The binder covered a helix near the N terminus of Pichia mRNA-decapping enzyme subunit 1, together with the loops beside it, a surface that mixes nonpolar and charged side chains. All structures and binding outcomes described here were computed, and none was measured.

Target sequence: MSCVDTHAKKSNDTIDSSEESSSQTIEIYKQALTFNVIAKYDPSISQLLHISSYCVIYQYDEDIEDWTKSSYMGPIAVYSRRSIWDNYRDDDIKKLDVQTIVNSEHGEYYRFGLLVLNRAQPENFSLGFLGDKYLEQSEIESDQNLLVEKSDELIIVRDFNGKAFGLWIFDPKDRDYLYQLLMYCIEKLE

Starting binder: MFEELLKKYGSFSDEEKKKAIQKLLYLYFIRGDEEAKEVLAKLIKDMSQEEIAEVFVKFEFGQ

The starting design met this surface mainly with its second, third and fourth helices. Each round introduced mutations into the incumbent, the best binder so far, and compared the variant with it.

Round 1 introduced Leu40→Trp and Ala41→Met, and the variant was predicted to come out behind the incumbent. In the binder's third helix, Leu40 had grazed target Ile26, and Ala41 had rested against target Ser22. The variant could not be placed reliably, perhaps because the two larger side chains together crowded the target helix.

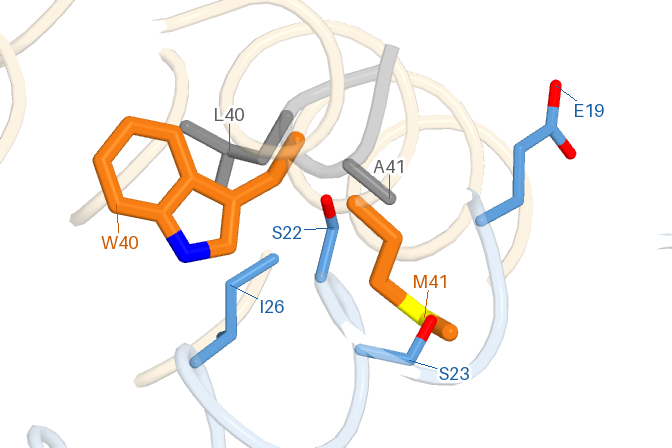
Leu40→Trp and Ala41→Met are overlaid on the earlier pose near target Ser22 and Ile26, with old side chains gray, new ones orange and target residues blue. Throughout, dashed lines are the polar contacts of just the one model drawn; the text goes by what most predictions agree on, which may be fewer bonds.

In round 2, Phe29→Trp and Phe56→Trp likely disfavored complex formation strongly. Binder Phe29, in the second helix, had touched target Lys30, while Phe56, in the fourth, had covered target Ile26 and Tyr29. No dependable pose emerged, suggesting that at least one site lacked room for an indole ring.

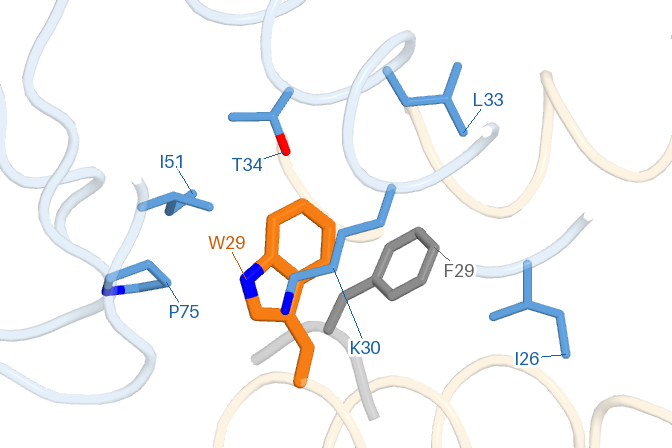
Phe29→Trp is shown beside target Ile26, Lys30 and Leu33.

For the Arg31→Met and Ile52→Lys variant of round 3, predicted affinity improved. Arg31, in the binder's second helix, had held a positive charge near target Arg119, whereas the neutral methionine lay against target Tyr54. In the fourth helix, Lys52 exchanged packing with target Tyr29 for a hydrogen bond to target Ser22. Relief of charge repulsion was a plausible cause, although neither mutation was tested alone. Both were carried forward.

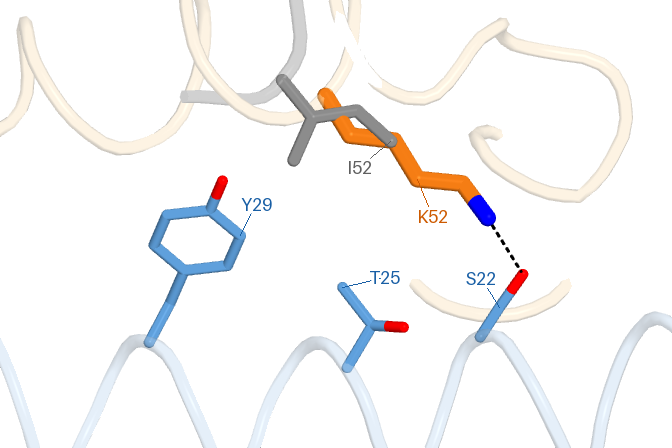
Ile52→Lys is shown with target Ser22, Thr25 and Tyr29.

Round 4 tested Met1→Asn and Val57→Ser, which were expected to finish ahead of the incumbent. Neither the binder's N terminus nor position 57, in its fourth helix, touched the target consistently before or after. A hydrogen bond appeared between binder Tyr26 and target Arg119, but contacts at the mutated sites did not explain the gain. This variant became the incumbent.

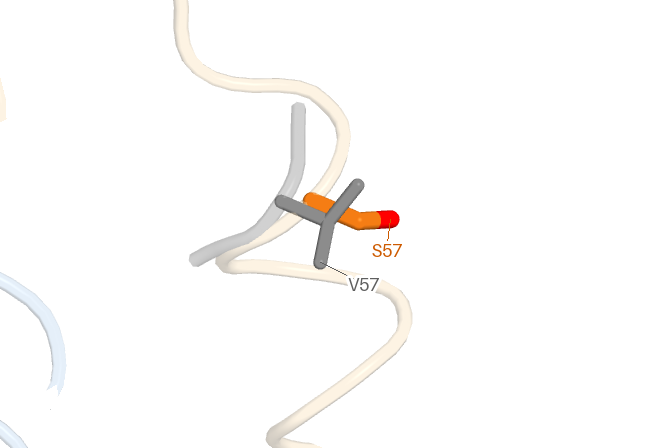
Val57→Ser is shown with no target residue near enough to draw.

In round 5, Phe29→Ile, Ala41→Val and Lys52→Ile likely favored complex formation by a wide margin. Binder Ile29 retained contact with target Lys30 and Leu33 but left Ile26. Binder Val41 stayed against target Ser22 and Ser23, and the restored Ile52 traded the lysine's hydrogen bond for packing with target Thr25 and Tyr29.

The binder also shifted. Its Leu25 reached target Leu33, and its Ile30 and Met31 formed backbone hydrogen bonds to target Arg119, while the bond from binder Tyr26 and the contact with target Tyr54 disappeared. The compact, branched side chains may have let the helices seat better, though the credit belonged to the set. All three mutations were kept.

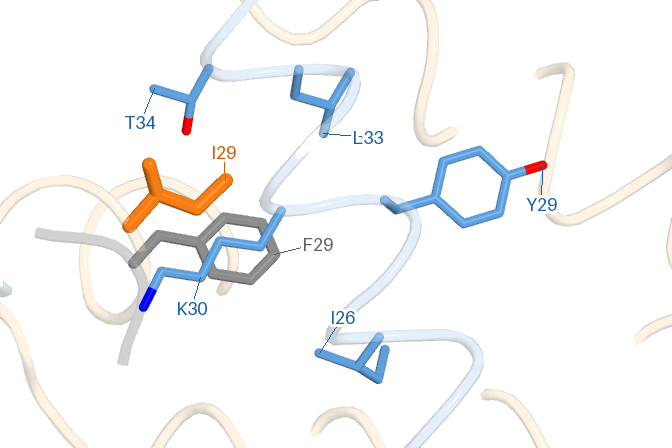
Phe29→Ile is shown among target Ile26, Lys30 and Leu33.

With Phe56→Ile and Phe61→Asn, in round 6, computed affinity declined sharply. Binder Phe56 had spanned target Ile26, Tyr29 and Leu33, and Phe61, in the binder's C-terminal loop, had nestled against target Val37, Tyr41 and Leu117. The variant had no convincing pose, consistent with the loss of broad hydrophobic surfaces.

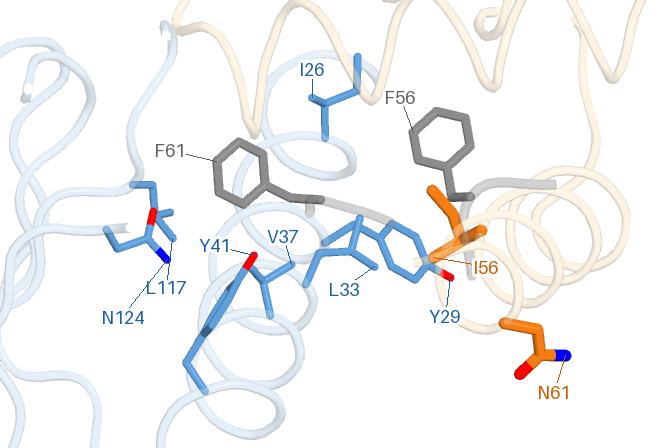
Phe56→Ile and Phe61→Asn are shown with target Ile26, Tyr29, Val37 and Leu117.

Round 7 brought Ile30→Gln and Met31→His, which were predicted to fall far behind the incumbent. Binder His31 preserved the methionine's interactions with target Arg119. Gln30, however, only brushed the surface, losing the isoleucine's packing with target Pro75 and its backbone hydrogen bond to Arg119. A polar amide may have suited this site poorly, although the histidine could also have contributed.

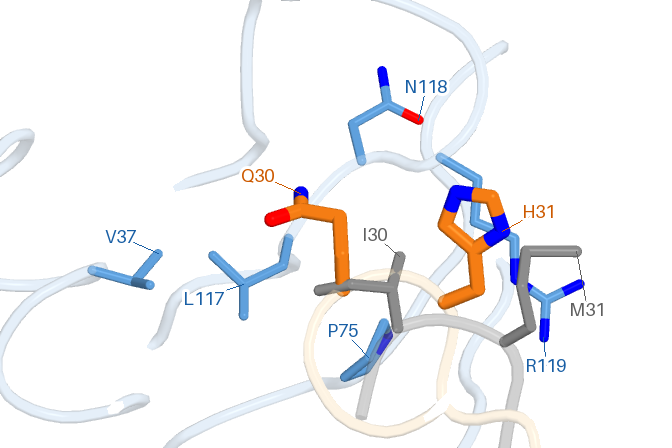
Ile30→Gln and Met31→His are shown near target Pro75, Leu117 and Arg119.

In round 8, Val41→Ile, Ile44→Leu and Ile52→Phe likely hindered complex formation severely. The original side chains had together lined target Ser22, Ser23, Thr25, Ile26 and Tyr29. All the replacements were hydrophobic, yet no reliable arrangement was found, suggesting that size and branching mattered along this stretch.

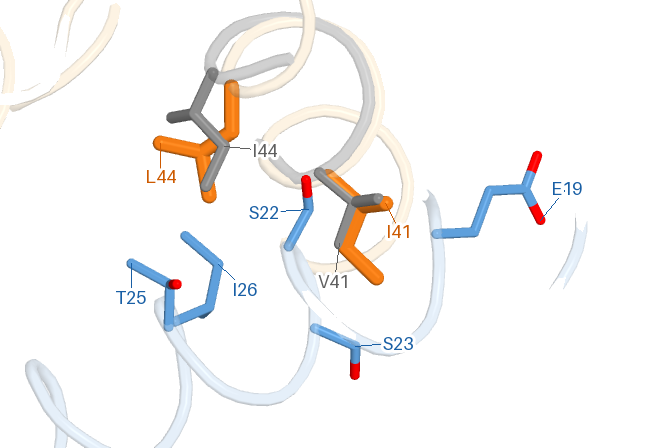
Val41→Ile and Ile44→Leu are overlaid on the earlier pose beside target Ser22, Thr25 and Ile26.

For the Ser57→Val and Phe61→Leu variant of round 9, modelled affinity declined. Binder position 57 lost a glancing contact with target Leu33, while Leu61 still reached target Val37, Tyr41 and Leu117. Leucine may have filled that patch less fully than a ring, but its effect could not be separated from the return to valine.

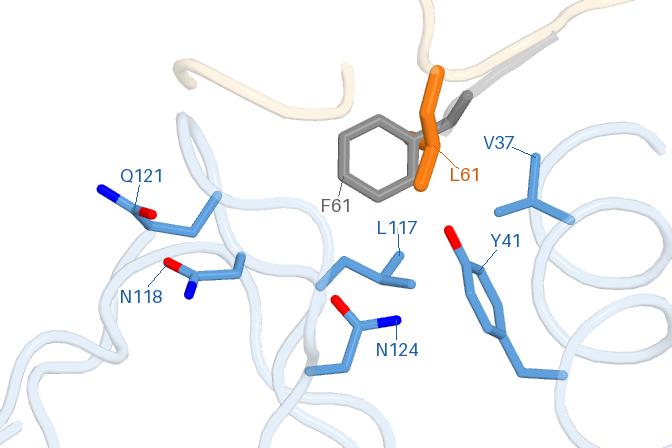
Phe61→Leu is shown with target Val37, Tyr41 and Leu117.

Round 10 combined Ala53→Leu and Phe59→Asp, and the variant was expected to trail the incumbent by a long way. Ala53, in the binder's fourth helix, had scarcely reached target Tyr29, whereas Phe59, in the following loop, had covered target Leu33 and Val37. The pose became uncertain, possibly because a carboxylate is costly to bury against nonpolar side chains.

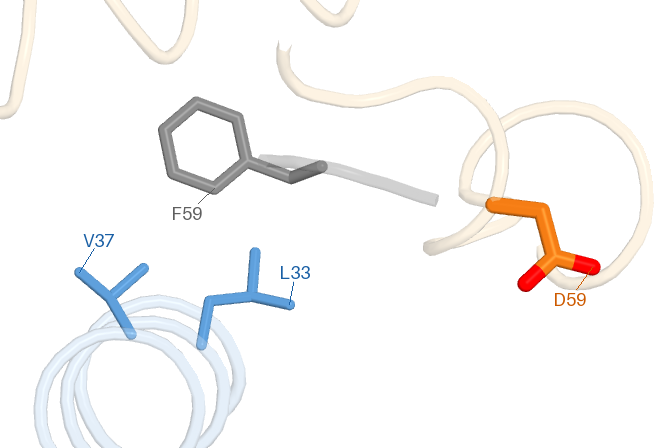
Phe59→Asp is overlaid on the earlier pose next to target Leu33 and Val37.

In round 11, Lys37→Tyr, Val41→Ala and Gly62→Asn likely disfavored complex formation greatly. Lys37, in the binder's third helix, had made a salt bridge with target Glu27 and a hydrogen bond to target Ser23. Tyrosine lacked that charge, and alanine offered the target serines less surface than valine. Binder Gly62 had only skimmed target Tyr41. Without a trustworthy pose, these possible causes remained unresolved.

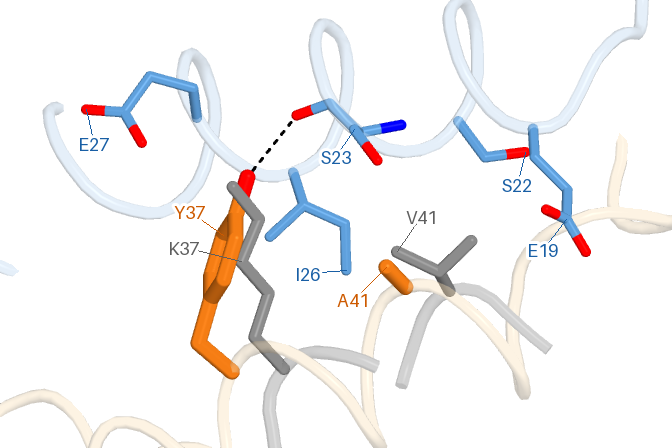
Lys37→Tyr and Val41→Ala are shown with target Ser22, Ser23 and Glu27.

With Ile30→Val and Ala53→Leu, in round 12, predicted affinity dropped steeply. Binder Leu53 now pressed against target Tyr29, and Val30 touched target Arg119. However, position 30 no longer met target Pro75, and the backbone hydrogen bonds from binder positions 30 and 31 were gone. Even one methyl group fewer may have unseated this end of the second helix, or the larger leucine may have displaced it.

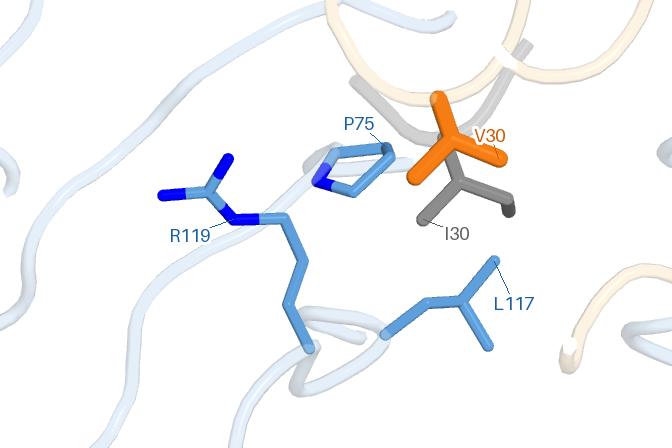
Ile30→Val is shown near target Pro75, Leu117 and Arg119.

Round 13 tried Met31→Tyr and Phe61→Trp, which were predicted to come out far behind the incumbent. Binder Tyr31 still touched target Arg119 but lacked the backbone hydrogen bond. Trp61 met target Asn118 in place of Tyr41, and nearby binder Phe59 lost target Val37. The larger rings apparently disturbed the fit around them.

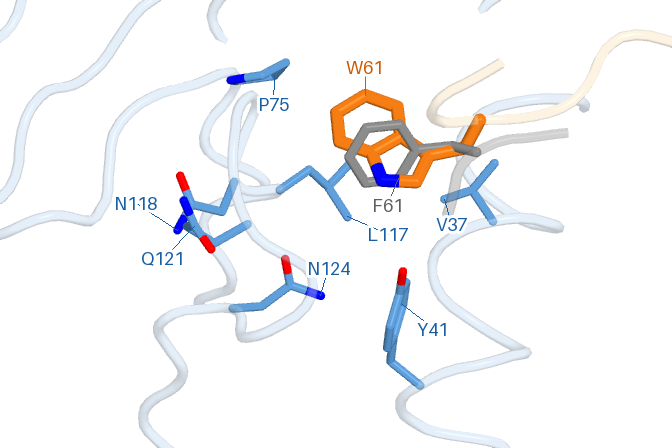
Phe61→Trp is shown among target Val37, Tyr41, Leu117 and Asn118.

In round 14, Leu25→Tyr, Lys45→Tyr and Phe61→Leu likely worked strongly against complex formation. The binder adopted a different pose, with position 25, in its second helix, moving from target Leu33 to Tyr29. Lys45, in its third helix, had formed a salt bridge with target Glu19, whereas Tyr45 lay by target Lys30, Thr34, Ile51 and Ser53. Binder Leu61 made no lasting contact. The new interactions seemed a poor substitute for the old.

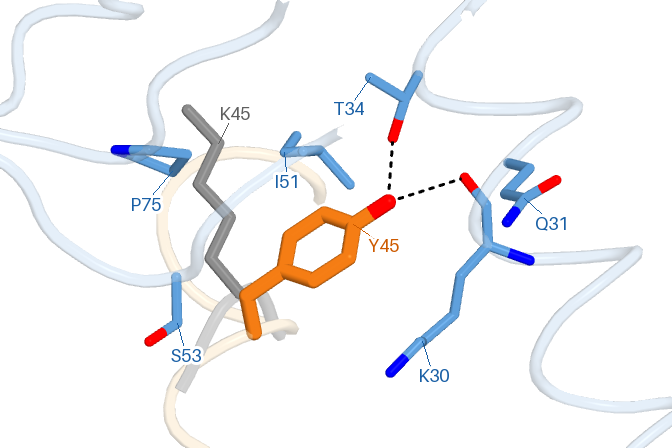
Lys45→Tyr is shown near target Lys30, Thr34, Ile51 and Ser53, with the old binder overlaid on the new pose.

For the Tyr28→Ala and Gly32→Asn variant of round 15, computed affinity fell substantially. Tyr28, in the binder's second helix, had lain across target Ile26 and Lys30 while hydrogen bonding to Glu27, a dual role that alanine could not fill. Binder Gly32 had sat in a loop at the fringe of target Ser53 and Arg119. Either substitution might have explained why the variant had no well-defined placement.

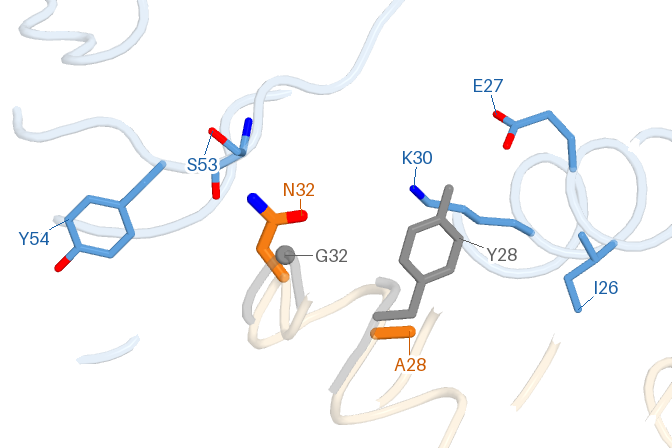
Tyr28→Ala and Gly32→Asn are shown with target Ile26, Glu27, Lys30 and Ser53.

Round 16 paired Lys45→Tyr with Ile52→Val, and the variant was expected to rank behind the incumbent. The pose changed again, with binder Tyr45 near target Lys30 and Thr34 and the Glu19 salt bridge lost. Binder Val52 left target Thr25 and Tyr29 and only grazed Ile26 and Lys30. Both Tyr45 variants had moved, suggesting that the lysine helped set the binder's position or that tyrosine drew it elsewhere.

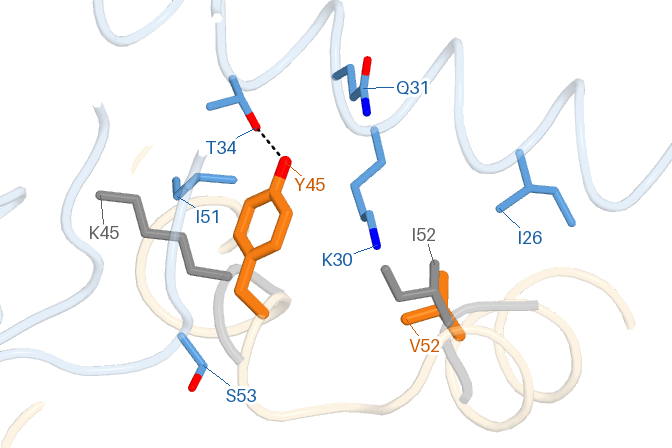
Lys45→Tyr and Ile52→Val are shown near target Ile26, Lys30 and Thr34, with the old binder overlaid on the new pose.

In round 17, Asp14→Ser and Ile29→Phe likely disfavored complex formation strongly. Binder position 14, in the second helix, stayed clear of the interface. Phe29 kept target Lys30 but lost Leu33, as did binder Leu25, and binder Ile30 lost its backbone hydrogen bond to target Arg119. This partial reversal of round 5 suggested that isoleucine fitted position 29 better than a ring, although the mutation was not isolated.

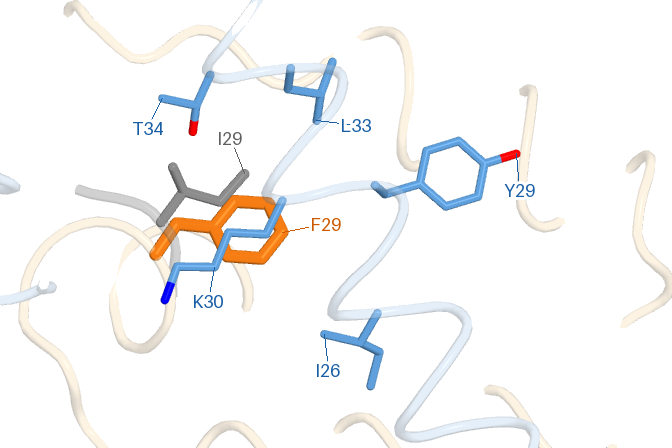
Ile29→Phe is shown beside target Ile26, Lys30 and Leu33.

The best design overall was the round 5 variant, predicted to bind far better than the start. It carried Met1→Asn, Phe29→Ile, Arg31→Met, Ala41→Val and Val57→Ser.

Final binder: NFEELLKKYGSFSDEEKKKAIQKLLYLYIIMGDEEAKEVLVKLIKDMSQEEIAEVFSKFEFGQ

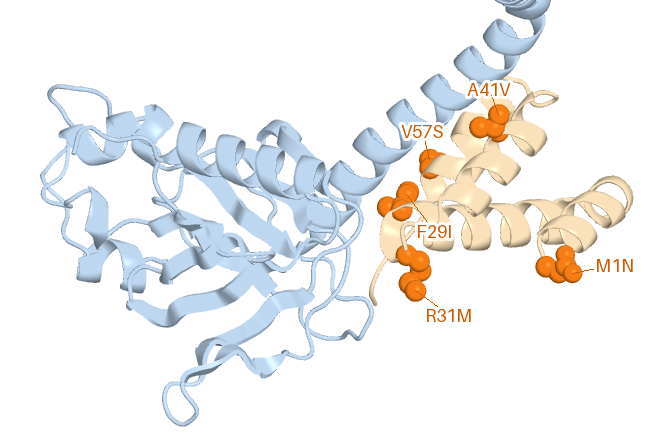
The whole final complex is shown with the target pale blue, the binder pale orange and side chains that differ from the start as orange spheres.

The predictions favored a closely fitted hydrophobic face along target Ile26, Tyr29, Leu33 and Val37, extending to Tyr41 and Leu117. On the binder, this meant phenylalanines at 56, 59 and 61, leucines at 25 and 40, and β-branched side chains at 29, 41, 44 and 52. Binder Ile30 and the neutral Met31 supplied backbone hydrogen bonds to target Arg119, with the isoleucine also covering target Pro75. Binder Tyr28 and Lys37 engaged target Glu27, and Lys45 paired with target Glu19.

Because mutations came in groups, these individual preferences remained inferences. Taken together, the predictions favored keeping the binder's lysines opposite the target's glutamates, while avoiding positive charge beside target Arg119, polar groups on the hydrophobic patches, and larger aromatic rings where a smaller side chain already fitted.